The target is an NADPH-dependent FMN reductase-like domain-containing protein.

Target sequence: MKKAVIIQGSSRTIGDTSLIVNYLANKCEIDVIDLNTKTIGQYDYEYRNADDDFIPTMTEIIANYDTIIFATPVYWYAMSGIMKDFFDRISDLLRTKKDLGRQLRGKNMAMISISNADDLVTGFNMPFVETAKYLGMTYLGDIHSWVENDTIPENVKTKIDNFANLLFLQK

Starting nanobody: QVQLQESGGGLVQAGGSLRLSCAASGSIDSNYVLGWYRQAPGKQRELVAVIKNGKTNYADSVKGRFTISRDNAKNTVYLQMDSLRPEDTAVYYCNAVNIANLSESYWGQGTQVTVSS

Predicted starting complex, target first:
């Protein structure tokens, strides 16, 4: 069974990121996991947060989905802090949970960035591309999207619709 | 630039078959996802089938009944529609998306398919 999930990494459950995520999710009938509903602490060299929500969340993702789509606002030319905390915790999958981490091999990754304009700087996607490569995942691609006055512009809807075609295509 | 032109629509009785064609003018290479959408009156346009480099996927509502294929020599994509039902009645649109530039997509003008009971 091939399923996809959007990992929404915004500090707010409702906002521009959720507007874009909901539009994409409805186009593709894709599940959403909102990181703002999880307790996931920063990476800890002594693993004092090993019992927080990171491992259960990754276990659910790995068990149920073949494609993982990261959705993040652009903050200071990078992914959000909540998304970065999630990404840093991937180190747990390389150290204390290697068997879980190996199950990411062969899965797909994609990304959608969100801001208030067509203003993404070259290199924003590098952490996603390189992480997918390192984990043995296929990077399907990414798009930049934006919201103007609580509305998704028509040209942005076109980009998201086109991205949905790419995501819809069977591996 | 790419221009897409659909043909092959028409009126058919339930249980019948139609083959839609989408002829492309211009260069379409392996970077394009080609597909068919449909829109029934009063409903949102929905994705029906996609193809890229021989890989295909279908909406659940048409899986097993519809087949998308491509003839690279003729620069044409097809939708074979078998076991047609009245709910398949819609305008069918051909679409091409450049995965190297996701702002770049092309649409045909549509062809009407009407399935009578």
């Amino acid at each position: 069974m091939k399923k996809a999930v959007i990992i929404q990494g915004s500090s707010r459950t409702i906002g521009d990121t959720s507007l874009i995520v909901n539009y994409l999710a409805n186009k593709c009938e894709i599940d959403v996991i909102d990181l703002n509903t999880k307790t996931i602490g920063q990476y800890d060299y002594e693993y004092r947060n090993a019992d927080d929500d990171f491992i259960p969340t990754m276990t659910e993702i790995i068990a149920n989905y073949d494609t993982i789509i990261f959705a993040t606002p652009v903050y200071w030319y990078a992914m959000s802090g909540i998304m970065k905390d999630f990404f840093d915790r991937i180190s747990d999958l390389l150290r204390t949970k290697k068997d879980l981490g190996r199950q990411l091999r062969g899965k797909n990754m994609a990304m959608i960035s969100i801001s208030n304009a067509d203003d993404l700087v070259t290199g924003f996607n590098m952490p996603f591309v390189e992480t997918a490569k390192y984990l043995g995942m296929t990077y399907l691609g990414d798009i930049h999207s934006w919201v103007e006055n609580d509305t998704i512009p028509e040209n942005v809807k076109t980009k998201i619709d086109n991205f949905a075609n790419l995501l819809f295509l069977q591996k | 630039q790419v221009q897409l032109q659909e043909s092959g629509g028409g009126l058919v009785q339930a249980g019948g078959s139609l083959r839609l064609s989408c002829a492309a003018s211009g260069s379409i290479d392996s970077n394009y996802v080609l597909g068919w959408y449909r829109q029934a009156p009063g409903k949102q346009r929905e994705l029906v089938a996609v193809i890229k480099n021989g890989k295909t996927n279908y909406a659940d509502s048409v899986k097993g009944r519809f087949t998308i294929s491509r003839d690279n020599a003729k620069n044409t994509v097809y939708l074979q529609m078998d076991s047609l039902r009245p709910e398949d009645t819609a305008v069918y649109y051909c679409n091409a998306v450049n995965i190297a530039n996701l702002s770049e997509s092309y649409w045909g003008q549509g062809t009407q398919v009407t399935v009578s009971s």

All structures and effects described here come from computational prediction, and none has been measured.

Step 1, N57F, seems to hurt predicted binding badly. In the starting design, the binder's Asn57 in CDR2 lies against the target's Phe168 and hydrogen bonds to its backbone. Phenylalanine has no side-chain group to make that bond, and the variant gets no reliable placement on the target. The lost bond or the extra bulk may be responsible, and the starting design stays.

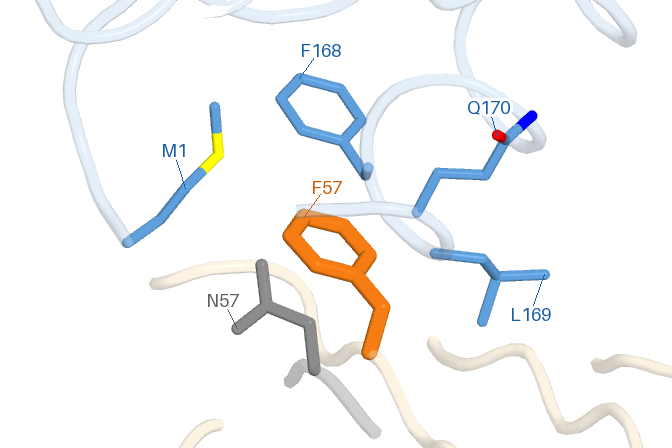
N57F near the target's Phe168, Leu169 and Gln170, with the old side chain in gray, the new one in orange and target residues in blue. The close-ups each come from a single predicted structure, whose polar contacts are dashed; the discussion ignores those that don't recur across predictions.

Step 2 is S103R+S105L, both in CDR3, and here predicted binding drops sharply. The binder's Ser103 only grazes the target's Lys159 and Asn162, while Ser105 hydrogen bonds to Asn162. Leucine cannot keep that bond, and arginine brings a positive charge near a lysine. Either could do harm, but the modelled complex is too uncertain to show new contacts.

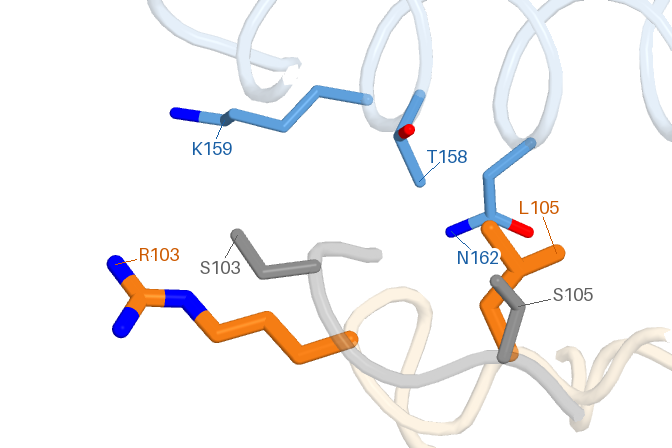
S103R+S105L with the target's Thr158, Lys159 and Asn162.

In silico, step 3, S105N, should greatly lower affinity for the target. Asparagine is still polar, yet it also leaves the binder without a dependable binding mode. This suggests that the hydrogen bond to the target's Asn162 needs the short reach of serine, and that polarity alone is not enough.

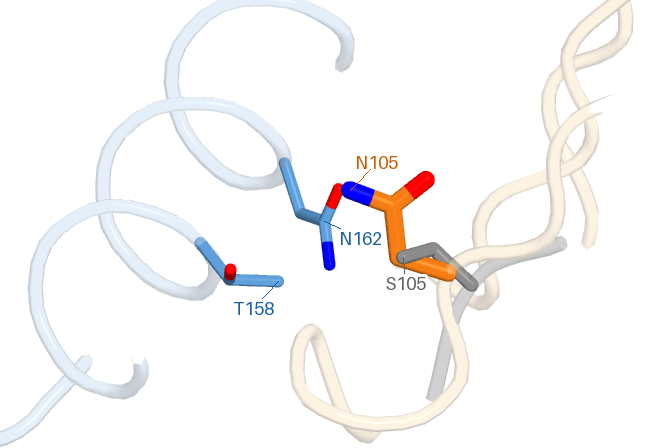
S105N laid onto the earlier design's pose, beside the target's Thr158 and Asn162.

Step 4 is V33I in CDR1, and versus the best design so far, this variant is predicted to be the stronger binder. Val33 hardly reaches the target's Asn165, whereas Ile33 rests against Asn165, Leu166 and Leu169 on the target helix. One extra carbon probably fills space beside the two leucines while preserving valine's branched shape. V33I is carried forward.

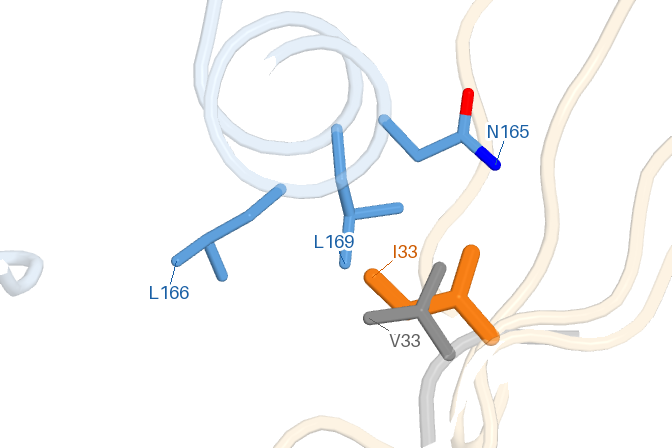
V33I with the target's Asn165, Leu166 and Leu169.

With I99S in step 5, the modelled complex binds more tightly than the best design so far. This CDR3 position only brushes the target's Leu166, before and after. Elsewhere, the binder's Ile33 loses its contact with the target's Leu169, and the binder's Asp60 no longer sits close to the like-charged target residue Glu29. Less repulsion might help, but the contacts give no clear explanation. I99S is kept alongside V33I.

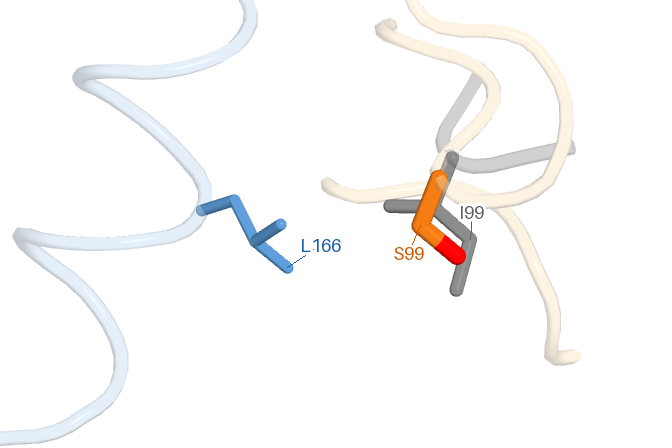
I99S beside the target's Leu166.

Step 6, I33Q+K55H, appears to do serious harm to predicted binding. The binder's Gln33 only skims the helix where Ile33 sits snugly. In CDR2, His55 lies against the target's Leu169, Gln170 and Lys171 but lacks the hydrogen bond from Lys55 to Gln170. The binder gains a contact from Lys52 to the target's Leu166 and a backbone hydrogen bond from Thr56 to Gln170. However, its Leu47 and Val50 come off the target's Phe168, and Asn57 loses its bond there. Loosening that grip plausibly outweighs the gains, though neither substitution can be blamed alone.

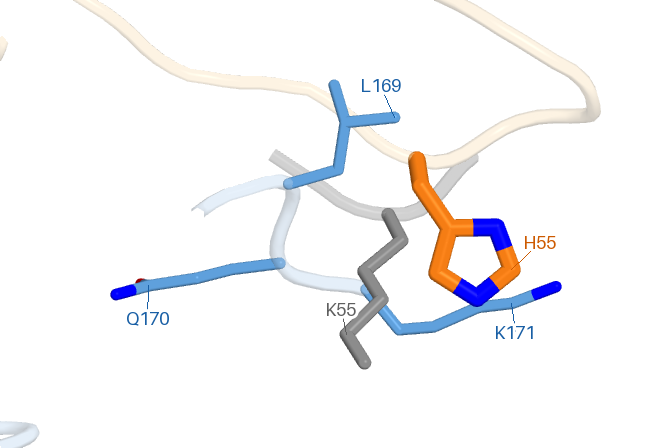
K55H with the target's Leu169, Gln170 and Lys171.

In step 7, I33W lowers computed binding by a wide margin. Ile33 fits against the target's Asn165 and Leu166, but with tryptophan no trustworthy arrangement emerges. Since the move from valine to isoleucine helps, the likely reading is that this spot has room for one more carbon and not for a double ring.

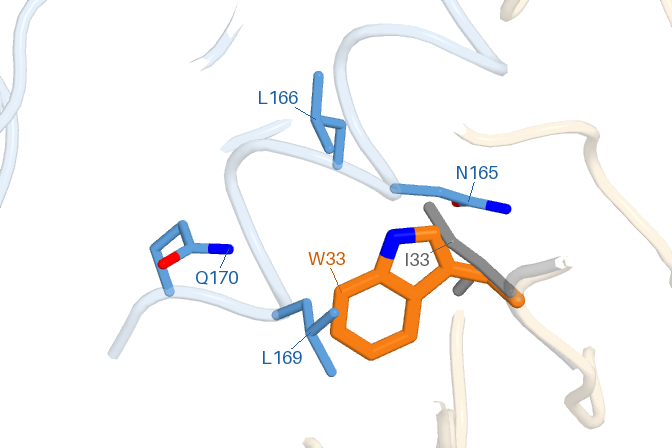
I33W superimposed on the earlier design's pose, with the target's Asn165, Leu166, Leu169 and Gln170.

Step 8, V50E+S105Y, should cut affinity substantially according to the prediction. The binder's Val50 in CDR2 contacts the target's Phe168 and Leu169, a greasy surface that is a poor home for a carboxylate. Tyrosine also replaces the small serine that bonds to the target's Asn162. The variant cannot be placed with confidence, and both substitutions are suspects.

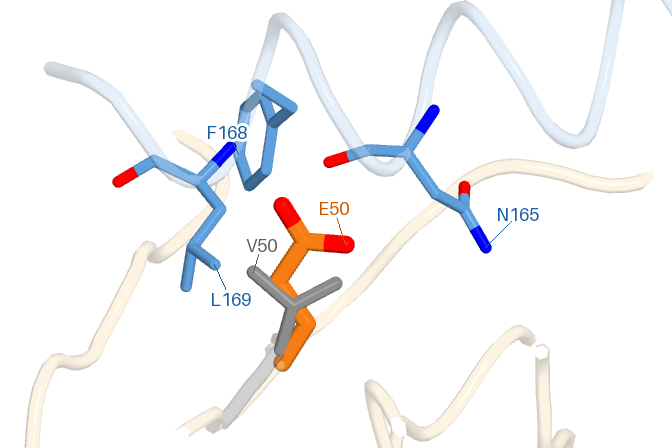
V50E overlaid on the earlier design's pose, with the target's Asn165, Phe168 and Leu169.

Step 9 is S103D, which is predicted to bind about as well as the best design so far. Aspartate might be expected to pair with the target's Lys159, but it stays in only glancing contact. In the binder's framework, Tyr37 and Arg45 gain hydrogen bonds to the target's Asp161 and Lys27 respectively, while Asp60 again approaches the target's Glu29. These changes may offset one another, and Ser103 stays.

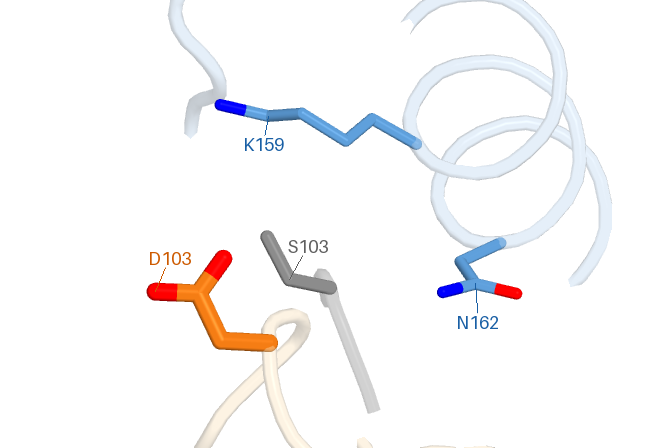
S103D with the target's Lys159 and Asn162.

With V97L in step 10, the predicted complex is held far less tightly than the best design so far. Both side chains at this CDR3 position touch the target's Asn162. The binder's Leu102, however, loses its packing against Asn162, while Asn57 picks up a contact with the target's Lys171. The longer side chain may disturb how CDR3 settles on the helix.

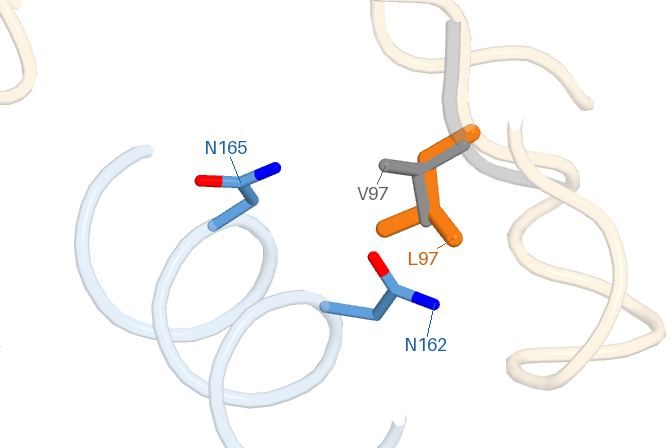
V97L with the target's Asn162 and Asn165.

Step 11, K52H in CDR2, seems to weaken predicted binding. Lysine and histidine both lean on the target's Leu169, so the contacts do not explain the loss. Possibly the flexible hydrocarbon stem of lysine follows a leucine surface better than a rigid ring does.

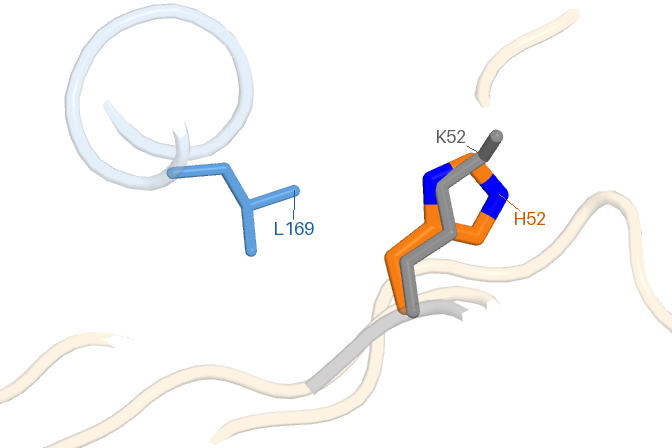
K52H beside the target's Leu169.

Step 12 is S103Q, and here modelled binding falls. Glutamine makes fuller contact with the target's Lys159 than serine does, and the binder's Tyr37 and Leu47 gain packing against the target's Asn165. The binder's Asp60 is again near the target's Glu29, but that also happens with the neutral S103D, so the cause is unclear. Added contacts do not necessarily make a better design.

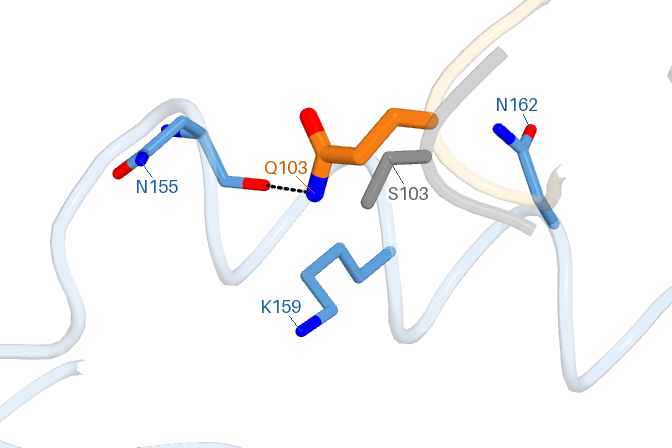
S103Q with the target's Asn155, Lys159 and Asn162.

In silico, step 13, Y58R, should leave affinity about where it is. Either side chain at this CDR2 position makes only marginal contact with the target's Phe168, which may be why such a large chemical change passes unnoticed. The substitution is not adopted.

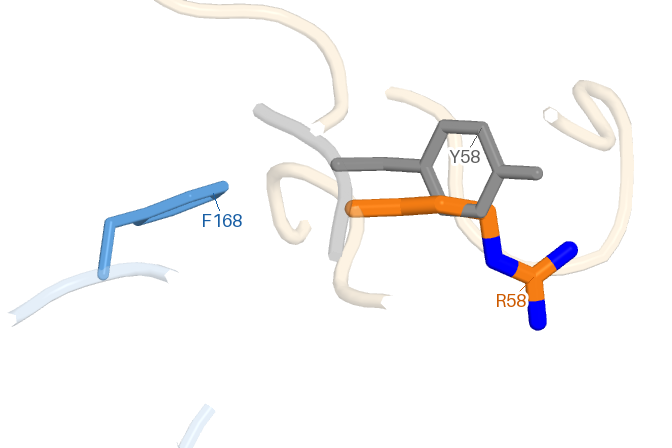
Y58R beside the target's Phe168.

Step 14 is Y58R+E104R, and against the best design so far this variant is expected to be the weaker binder. The binder's Arg58 remains at the fringe of the target's Phe168. In CDR3, Glu104 scarcely meets the target's Asn162, whereas Arg104 makes a backbone hydrogen bond to it. Because Y58R alone is neutral, the loss points to E104R or to the pairing, although the new contact does not account for it.

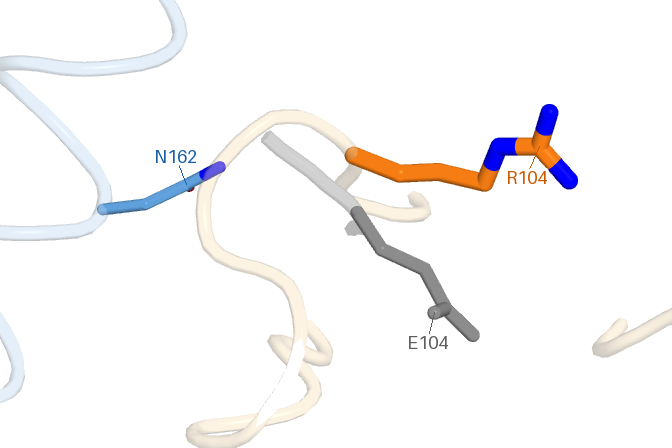
E104R beside the target's Asn162.

With N101D+L102V in step 15, the modelled complex binds much more tightly than the best design so far. In CDR3, Leu102 contacts the target's Ile143, Asn162 and Phe163 and makes a backbone hydrogen bond to Asn162. The smaller Val102 instead sits against the target's Phe163 and Leu166, and the whole binder shifts. Its Ile33 gains a backbone hydrogen bond to the target's Asn165 and regains Leu169, while its Tyr37 bonds to the backbone of the target's Asp161.

Valine may let the binder seat better along the helix. Position 101 has no consistent target contact as asparagine or aspartate, but it could influence the loop's shape, so the credit belongs to the pair. Both substitutions are carried forward.

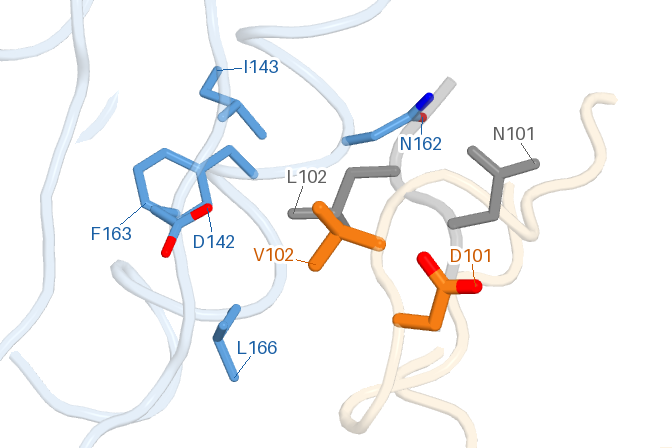
N101D+L102V with the target's Ile143, Asn162, Phe163 and Leu166.

Step 16, I33L+S99V, looks very damaging to predicted binding. The binder's Leu33 still touches the target's Asn165, Leu166 and Leu169 but loses the backbone bond to Asn165, and Val99 only grazes Leu166. The binder's Tyr37 lets go of the target's Asp161, and Arg45 loses its bond to the target's Lys27. New hydrogen bonds from Lys55 and Val102 to the target's Gln170 and Asn162 apparently do not compensate. Either substitution could be unseating the framework.

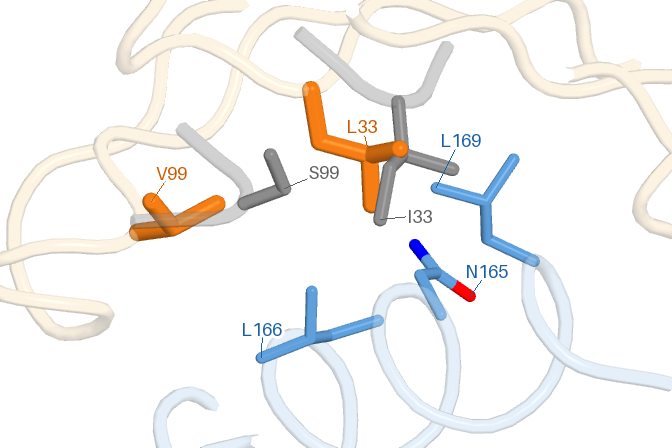
I33L+S99V with the target's Asn165, Leu166 and Leu169.

In step 17, N57Y+S99V lowers computed binding steeply. The binder's Asn57 hydrogen bonds to the backbone of the target's Phe168 and Lys171, whereas Tyr57 merely rests against them. Val99 now makes real contact with the target's Leu166, but Ile33 loses its backbone bond to Asn165 and Tyr37 loses its hold on Asp161. The result echoes N57F, although S99V appears in step 16 with similar losses and may share the blame.

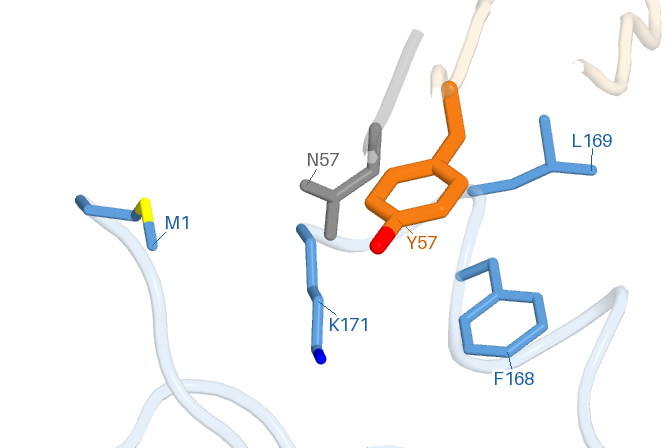
N57Y with the target's Met1, Phe168, Leu169 and Lys171.

The best design overall is the one from step 15, V33I+I99S+N101D+L102V. It is predicted to bind far better than the starting nanobody, and its interface is modelled with confidence.

Final sequence: QVQLQESGGGLVQAGGSLRLSCAASGSIDSNYILGWYRQAPGKQRELVAVIKNGKTNYADSVKGRFTISRDNAKNTVYLQMDSLRPEDTAVYYCNAVNSADVSESYWGQGTQVTVSS

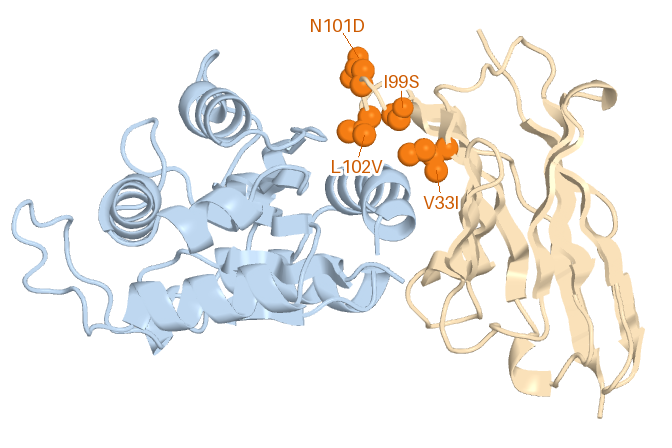
The whole final complex, with the target in pale blue, the binder in pale orange and the side chains that differ from the start as orange spheres.

The predictions favor a binder that follows the target helix from Asp161 to Leu169 with compact hydrophobic side chains. On the binder, that means isoleucine at 33 against the target's Leu166 and Leu169, valine at 50 against Phe168 and Leu169, and valine at 97 against Asn162 and Asn165. Valine at 102, tested only together with Asp101, covers the target's Phe163 and Leu166. Lysine is preferred to histidine at binder position 52, and serine to isoleucine at 99.

They also favor keeping the short polar anchors: the binder's Asn57 on the backbone of the target's tail, Ser105 on the target's Asn162, and Asn95 on its Asn165. The framework takes part too, with Tyr37, Arg45 and Trp107 around the target's Asp161 and Leu47 on its Phe168, although these positions and Asn95 are never varied.

What the predictions disfavor is mostly added bulk, such as aromatic rings at binder positions 33 and 57, leucine at 97 and each larger residue tried at 105. A charge at 50 and valine at 99 are suspect as well, though they appear only in pairs. The peripheral positions 58 and 103 tolerate some changes, but none tried there improves predicted binding.